This site on a DUF2693 domain-containing protein from Bacteroidales poses a mixed chemical problem. Valine, isoleucine and methionine side chains lie among polar and charged groups, so a binder has to cover greasy surface while compensating any polar group it takes away from water.

Target sequence: MKKQVTVTKENREFLEKAFKVSSVMIWKALTFESDTDLARRIRKLAVERGGIEMCFCPVLETMHDSDGYMRQYLPNGVMLEFNKNDGNGSVFFKGKEVRHYDQVMVSEIKFIQGWAMTLK

Starting minibinder, 65 residues: GLSERELYLAIAKEAEKEYPHYINIYREYLEMSDEELDDWWEYLKQFVPPTPKTLELIERVERLQ

Computed backbone of the complex, before any changes:
Amino acid sequence: MKKQVTVTKENREFLEKAFKVSSVMIWKALTFESDTDLARRIRKLAVERGGIEMCFCPVLETMHDSDGYMRQYLPNGVMLEFNKNDGNGSVFFKGKEVRHYDQVMVSEIKFIQGWAMTLK
Amino acid sequence: GLSERELYLAIAKEAEKEYPHYINIYREYLEMSDEELDDWWEYLKQFVPPTPKTLELIERVERLQ
């Protein structure tokens, strides 16, 4: 189990532009895989912009459904729904779609999960 | 037999048949170090569609760990 700083897609893209680094570098910084001065600065700004340090990834039930969707169920009642054919994703909470994503990458899903666990 | 790294790559390649290229599960495996793959295996495993081939490969990885 690893620590991470959860961020929105918008803030992750902001961090990439602000520090002029690749998405891989942002991933390594936010997941504590890098501890350089740059990585620490990235994490500090992420938290200042509302990122949340989490010490535990949620336990997931993952379903690979026959309709071509992958669905993940979080312990707080969130459902994540990813269309494996086009890469679109949706976050459902209390029976409503609260977020939609175009062209989701697998590494991005970890941050979506972290953000989704903050929903009340 | 295949090394742990070679098994991870085989799993990614089999999973890619179910995922469009722009989701890039194969590319993400290639970008990770061996230590990252070991650390992230439980997370990455959830994105592998359960087919007879992928389940066999997953078992082989876990026997090496």
């Amino acid at each position: 189990m690893k620590k991470q700083v959860t961020v929105t897609k918008e803030n992750r893209e902001f961090l990439e532009k602000a520090f002029k680094v690749s998405s891989v570098m942002i991933w390594k910084a936010l997941t504590f895989e890098s501890d350089t001065d740059l990585a620490r600065r990235i994490r500090k700004l992420a938290v200042e912009r509302g990122g949340i340090e989490m010490c535990f990834c949620p336990v997931l039930e993952t379903m690979h459904d026959s309709d071509g969707y992958m669905r993940q169920y979080l312990p707080n009642g969130v459902m994540l729904e990813f269309n494996k054919n086009d890469g679109n994703g949706s976050v459902f909470f209390k029976g409503k779609e609260v977020r939609h994503y175009d062209q989701v990458m697998v590494s991005e899903i970890k941050f979506i999960q972290g953000w989704a666990m903050t929903l009340k | 037999g295949l090394s742990e790294r070679e098994l991870y790559l085989a799993i990614a390649k089999e999973a890619e048949k179910e995922y469009p290229h722009y989701i890039n599960i194969y590319r993400e495996y290639l970008e990770m170090s061996d230590e990252e793959l070991d650390d992230w295996w439980e997370y990455l495993k959830q994105f592998v569609p359960p087919t007879p081939k992928t389940l066999e490969l997953i078992e082989r990885v876990e026997r090496l760990q």

Every structure and outcome here comes from computation, with no experimental measurement behind it. Each round mutates the reference, meaning the best design so far. Target residues are labelled as such, and all others belong to the binder.

## Round 1: positions 20 and 28

Pro20Val with Glu28Asp is disfavored by the calculation. Glu28, in helix 2, hydrogen-bonds to target Ser107 and lies against target Met105, while loop residue Pro20 has no stable contact. The variant cannot be placed reliably. Aspartate's shorter reach or a loosened loop could be responsible.

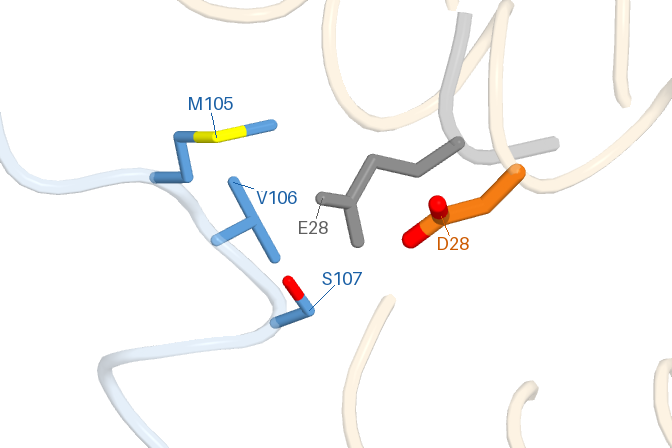
Glu28Asp overlaid on the earlier pose, with the old side chain gray, the new one orange, and target Met105, Val106 and Ser107 blue. In every panel, a dashed line is a polar contact in that particular model; the text follows the consensus of the predictions, so the two can differ.

## Round 2: position 48

Val48Glu underperforms in silico. This loop valine only grazes target His64, yet the variant has no dependable binding mode. So light a contact does not explain the loss.

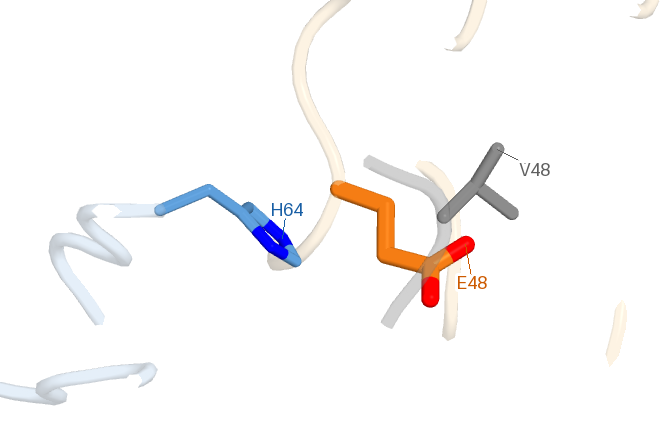
Val48Glu overlaid on the earlier pose, beside target His64.

## Round 3: positions 46 and 49

The calculation disfavors Gln46Val with Pro49Asp. Gln46, in helix 3, hydrogen-bonds to target Thr62 and Gln72, and Pro49 rests against target His64. The variant's placement is uncertain. Valine cannot make those side-chain bonds, though losing the proline may also matter.

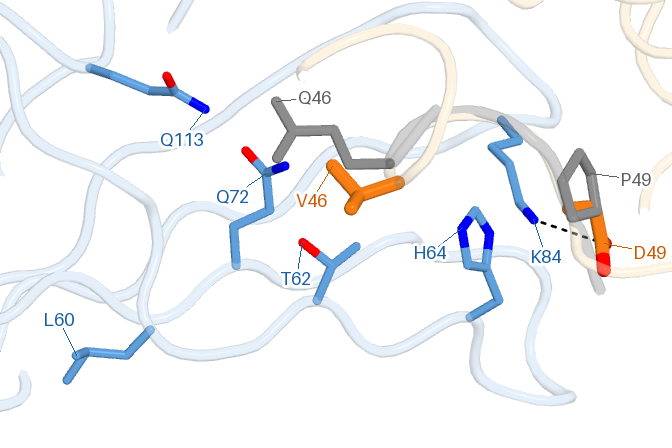
Gln46Val and Pro49Asp with target Thr62, His64, Gln72 and Lys84.

## Round 4: position 28

Glu28Met comes out about level with the reference and is not kept. Methionine still touches target Ser107 but gives up glutamate's hydrogen bonds. Asn24 now bonds to that serine, which may compensate.

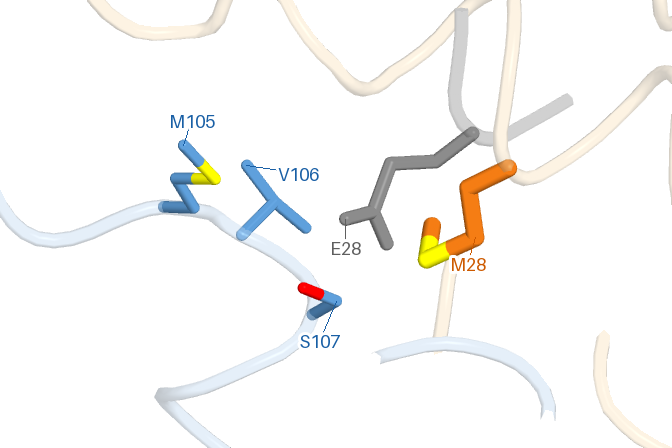
Glu28Met beside target Met105, Val106 and Ser107.

## Round 5: positions 20 and 40

Together, Pro20Gln and Trp40Leu underperform in silico. In the reference, Trp40 of helix 3 contacts target Trp27, Thr31 and Lys110 and hydrogen-bonds to target Glu33. No trustworthy complex emerges for the variant, and the effects of losing the indole and the loop proline cannot be separated.

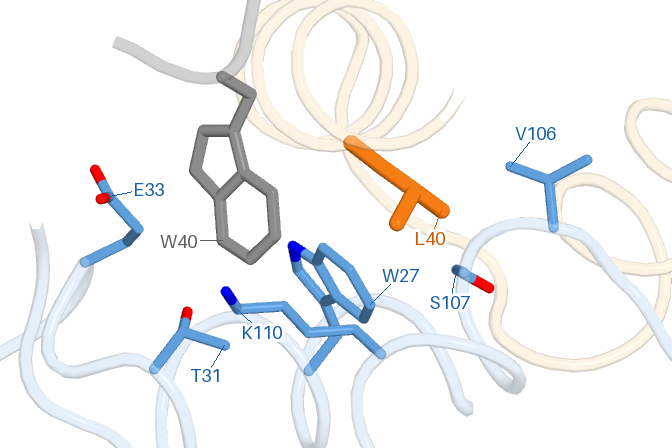
Trp40Leu overlaid on the earlier pose, near target Trp27, Thr31, Glu33 and Lys110.

## Round 6: positions 25 and 44

Ile25Val with Leu44Tyr makes little computed difference, so neither is retained. Valine preserves isoleucine's contact with target Val106, and tyrosine meets that residue more fully than leucine does. Trp40 meanwhile loses contact with target Trp27 and Thr31, so gains and losses may cancel.

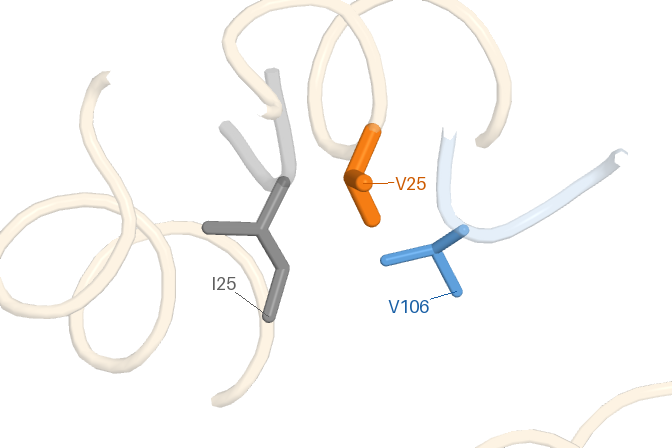
Ile25Val next to target Val106.

## Round 7: positions 22 and 47

Tyr22Phe plus Phe47Gly is disfavored by the calculation. Tyr22 sits against target Gly87, while Phe47, in helix 3, covers the hydrophobic patch of target Met70, Val106 and Ile109. The variant finds no convincing fit. Glycine removes the ring and tends to weaken helices, making it the likelier cause, although it is not tested alone.

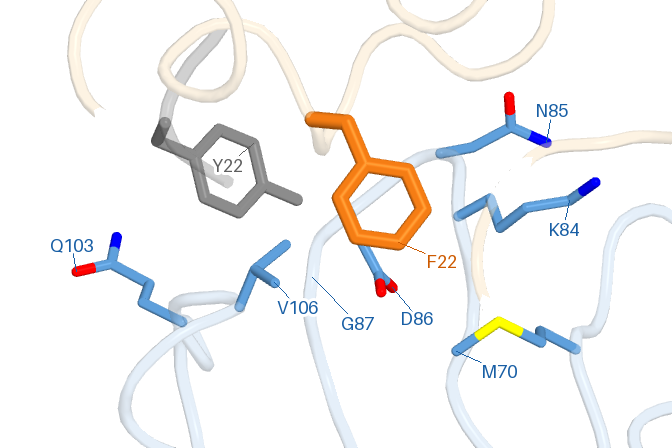
Tyr22Phe overlaid on the earlier pose, near target Lys84, Asn85, Asp86 and Gly87.

## Round 8: positions 20 and 47

The pair Pro20Asp and Phe47Asn underperforms in silico, with the binding geometry left unresolved. A small polar amide seems a poor substitute for a phenyl ring against the target's hydrophobic patch, but the proline mutation again confounds the reading.

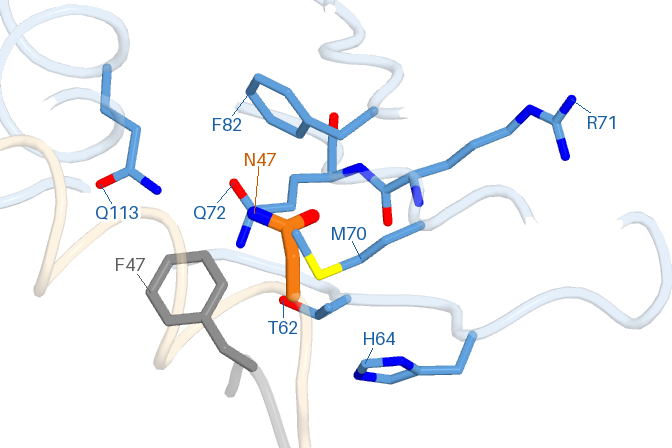
Phe47Asn overlaid on the earlier pose, near target His64, Met70, Gln72 and Phe82.

## Round 9: position 36

The calculation is indifferent to Glu36Asp, and the reference stands. In helix 3, aspartate adds a salt bridge to target Lys28 and no longer crowds the like charge of target Glu33. However, Trp40 loses its hydrogen bond to that glutamate, possibly offsetting the benefit.

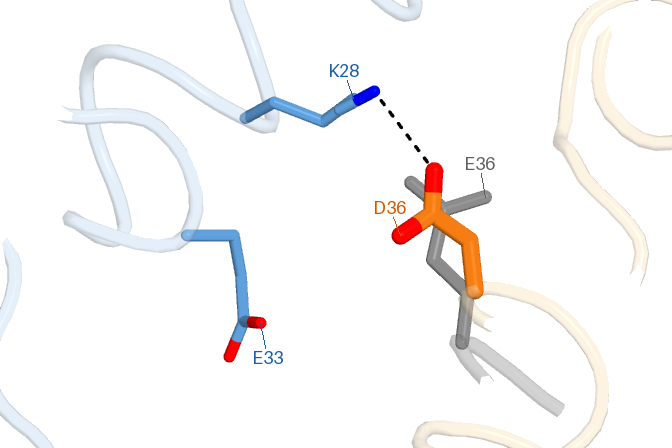
Glu36Asp with target Lys28 and Glu33.

## Round 10: positions 19 and 47

Combining Tyr19His and Phe47Gln is disfavored by the calculation. Tyr19 normally leans on target Lys84, and the variant cannot be positioned with confidence. Every replacement of Phe47 so far accompanies a loss, suggesting that the patch needs hydrophobic cover, though each comes with another mutation.

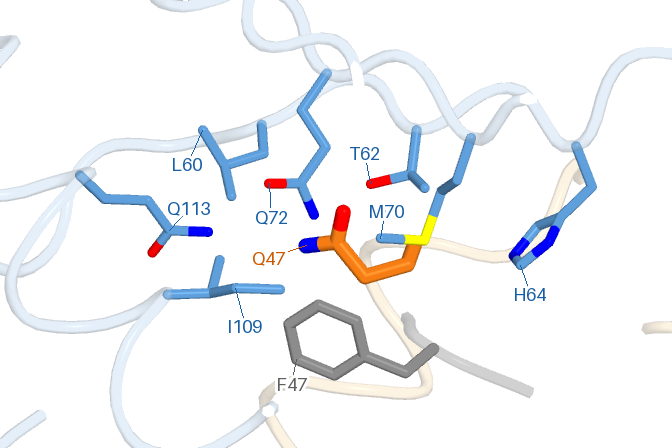
Phe47Gln overlaid on the earlier pose, near target Met70, Gln72 and Ile109.

## Round 11: position 40

Trp40Thr outperforms the reference in silico and is carried forward. Threonine gives up the indole's contacts and only brushes target Val106. The binder shifts: Tyr19 hydrogen-bonds to target His64, Glu28 bonds to the backbone of target Val106, and Tyr43 meets target Ile109, while Gln46 rearranges its bonds.

The gain plausibly comes from this reseating. Shrinking the side chain is no guarantee, since leucine loses in round 5, albeit alongside Pro20Gln.

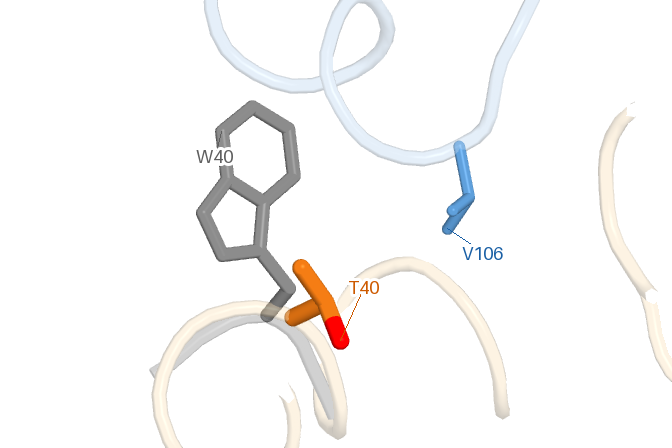
Trp40Thr near target Val106, with the earlier binder overlaid on the variant's pose.

## Round 12: position 46

Gln46Leu is strongly disfavored by the calculation. In the shifted reference, the glutamine side chain hydrogen-bonds to target Gln72 and Gln113. Leucine has similar bulk but no amide, and it yields no reliable complex. This isolated mutation points to a need for polar bonding here.

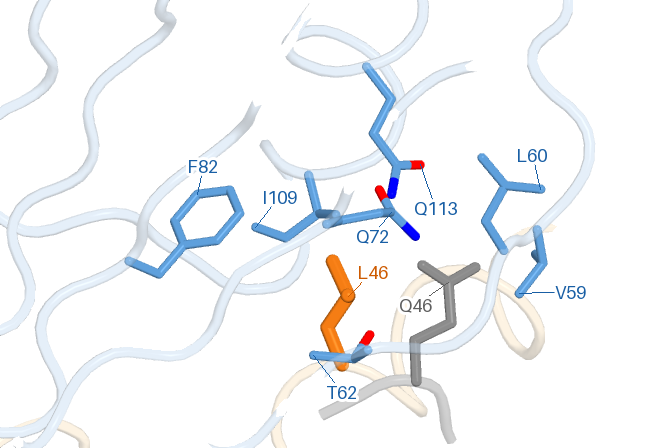
Gln46Leu among target Leu60, Thr62, Gln72 and Gln113.

## Round 13: positions 28 and 49

Glu28Arg with Pro49Glu underperforms in silico. Glu28 hydrogen-bonds to the backbone of target Val106 and Ser107, whereas Pro49 only skims target His64. The variant's placement is unclear. Arginine is a long hydrogen-bond donor and may fit poorly where glutamate or neutral methionine works, but Pro49Glu could contribute.

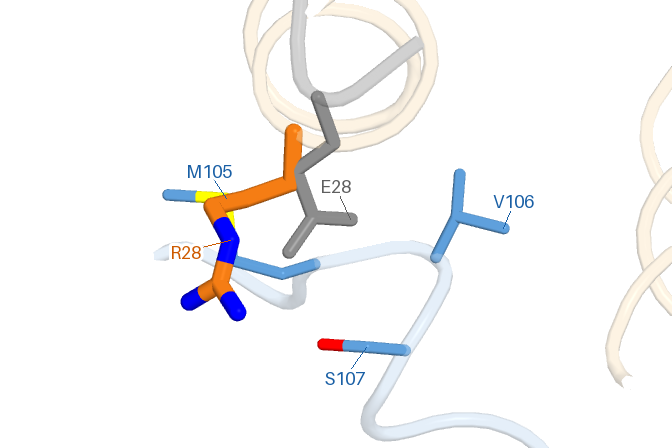
Glu28Arg beside target Met105, Val106 and Ser107.

## Round 14: positions 25 and 39

The calculation disfavors Ile25Trp with Asp39Glu. Tryptophan in helix 2 contacts target Val106 as isoleucine does, and neither acid at position 39 holds a lasting contact. The contacts leave this result unexplained.

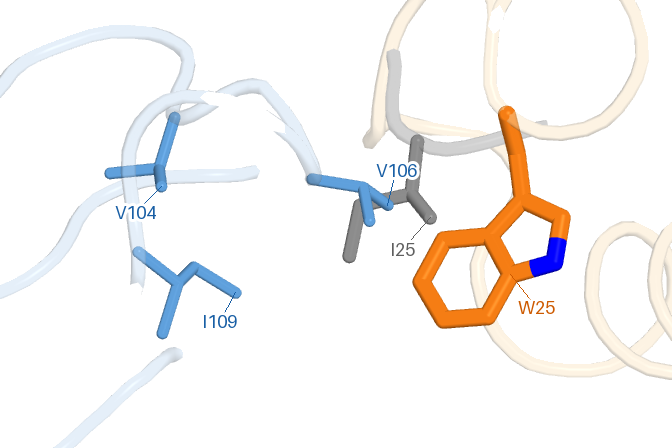
Ile25Trp with target Val104, Val106 and Ile109.

## Round 15: positions 23 and 29

Ile23Leu with Tyr29Phe is favored by the calculation, and both enter the reference. Ile23 has no persistent contact beforehand, but Leu23 nestles against target Val104, Val106 and Ile109, and its backbone hydrogen-bonds to the backbones of both valines. Position 29 stays off the interface.

The binder shifts again, and Asp39 gains a salt bridge to target Lys28. Leucine branches farther from the backbone than isoleucine, which may let the loop approach more closely, although an indirect effect of Phe29 remains possible.

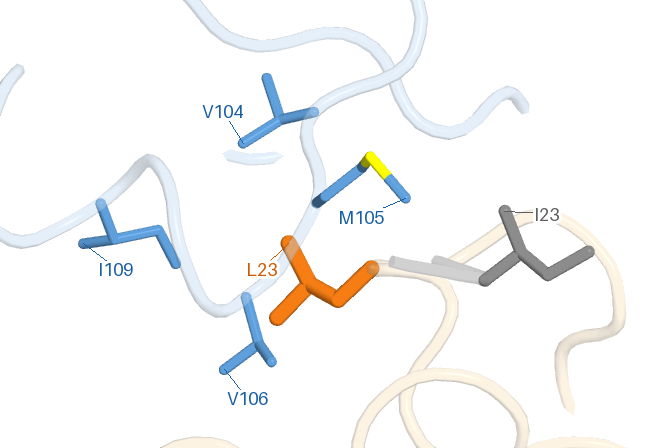
Ile23Leu near target Val104, Val106 and Ile109, with the earlier binder overlaid on the variant's pose.

## Round 16: positions 31 and 39

Glu31Gln plus Asp39Leu outperforms in silico and becomes the reference. Glu31's faint contact with target Ser22 and Asp39's salt bridge to target Lys28 both disappear, and neither new residue steadily engages the target.

Elsewhere, Ile25 regains target Val106, and Tyr43 trades target Trp27 and Lys110 for target Gln113. The salt bridge appears dispensable, but the mutated residues' own contacts do not explain the gain.

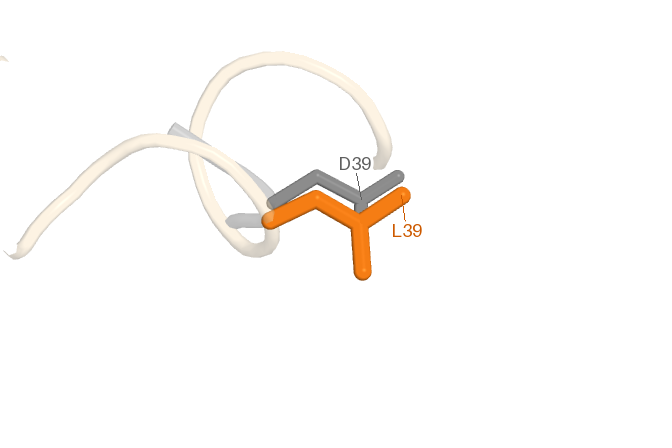
Asp39Leu, with the earlier binder overlaid on the variant's pose and no target residue close enough to draw.

## Round 17: positions 23 and 46

Leu23Asn with Gln46Phe underperforms by a wide margin in silico, giving no credible binding mode. Asparagine puts a polar group where leucine covers target Val104, Val106 and Ile109, while phenylalanine removes the amide that bonds to target Thr62. Either mismatch could be enough.

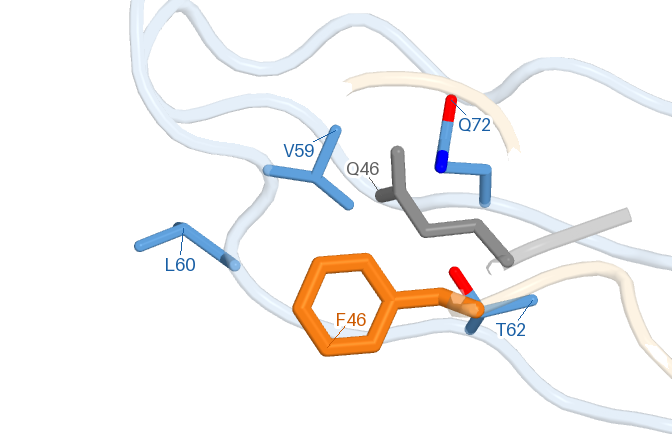
Gln46Phe with target Val59, Leu60, Thr62 and Gln72.

## What this target wants

The best design is the one from round 16, which the calculation favors by a large margin over the start. It carries Ile23Leu, Tyr29Phe, Glu31Gln, Asp39Leu and Trp40Thr, and its modelled interface is confident.

Final sequence: GLSERELYLAIAKEAEKEYPHYLNIYREFLQMSDEELDLTWEYLKQFVPPTPKTLELIERVERLQ

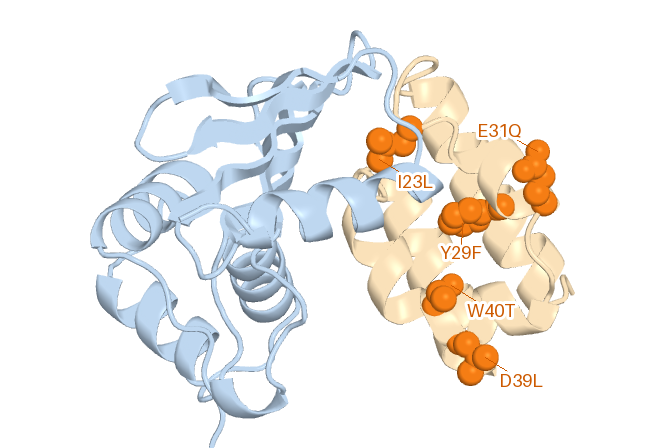
The whole final complex, with the target pale blue, the binder pale orange and side chains that differ from the start as orange spheres.

The predictions favor hydrophobic cover centred on target Val106. Phe47 reaches it together with target Met70 and Ile109, Leu23 combines nonpolar contact with backbone pairing, and position 25 seems suited to a modest aliphatic side chain.

Around that patch, they favor polar partners. Glutamine at 46, bonding to target Thr62, has the clearest support. Glu28 bonds to target Ser107, though methionine is tolerated in the starting design, and Tyr43 bonds to target Gln113. Loop residues complete the rim, with Tyr19, Tyr22 and Pro49 against target Lys84, and Val48 and Pro50 at target His64.

The calculation prefers threonine to tryptophan at 40 and argues directly against leucine at 46 and glutamate at 48. Paired mutations give weaker grounds for avoiding glycine or polar residues at 47, asparagine at 23, tryptophan at 25, aspartate or arginine at 28, and replacement of Pro20 or Pro49. Peripheral contacts with target Trp27 and Lys28 can be given up while the predicted interface improves.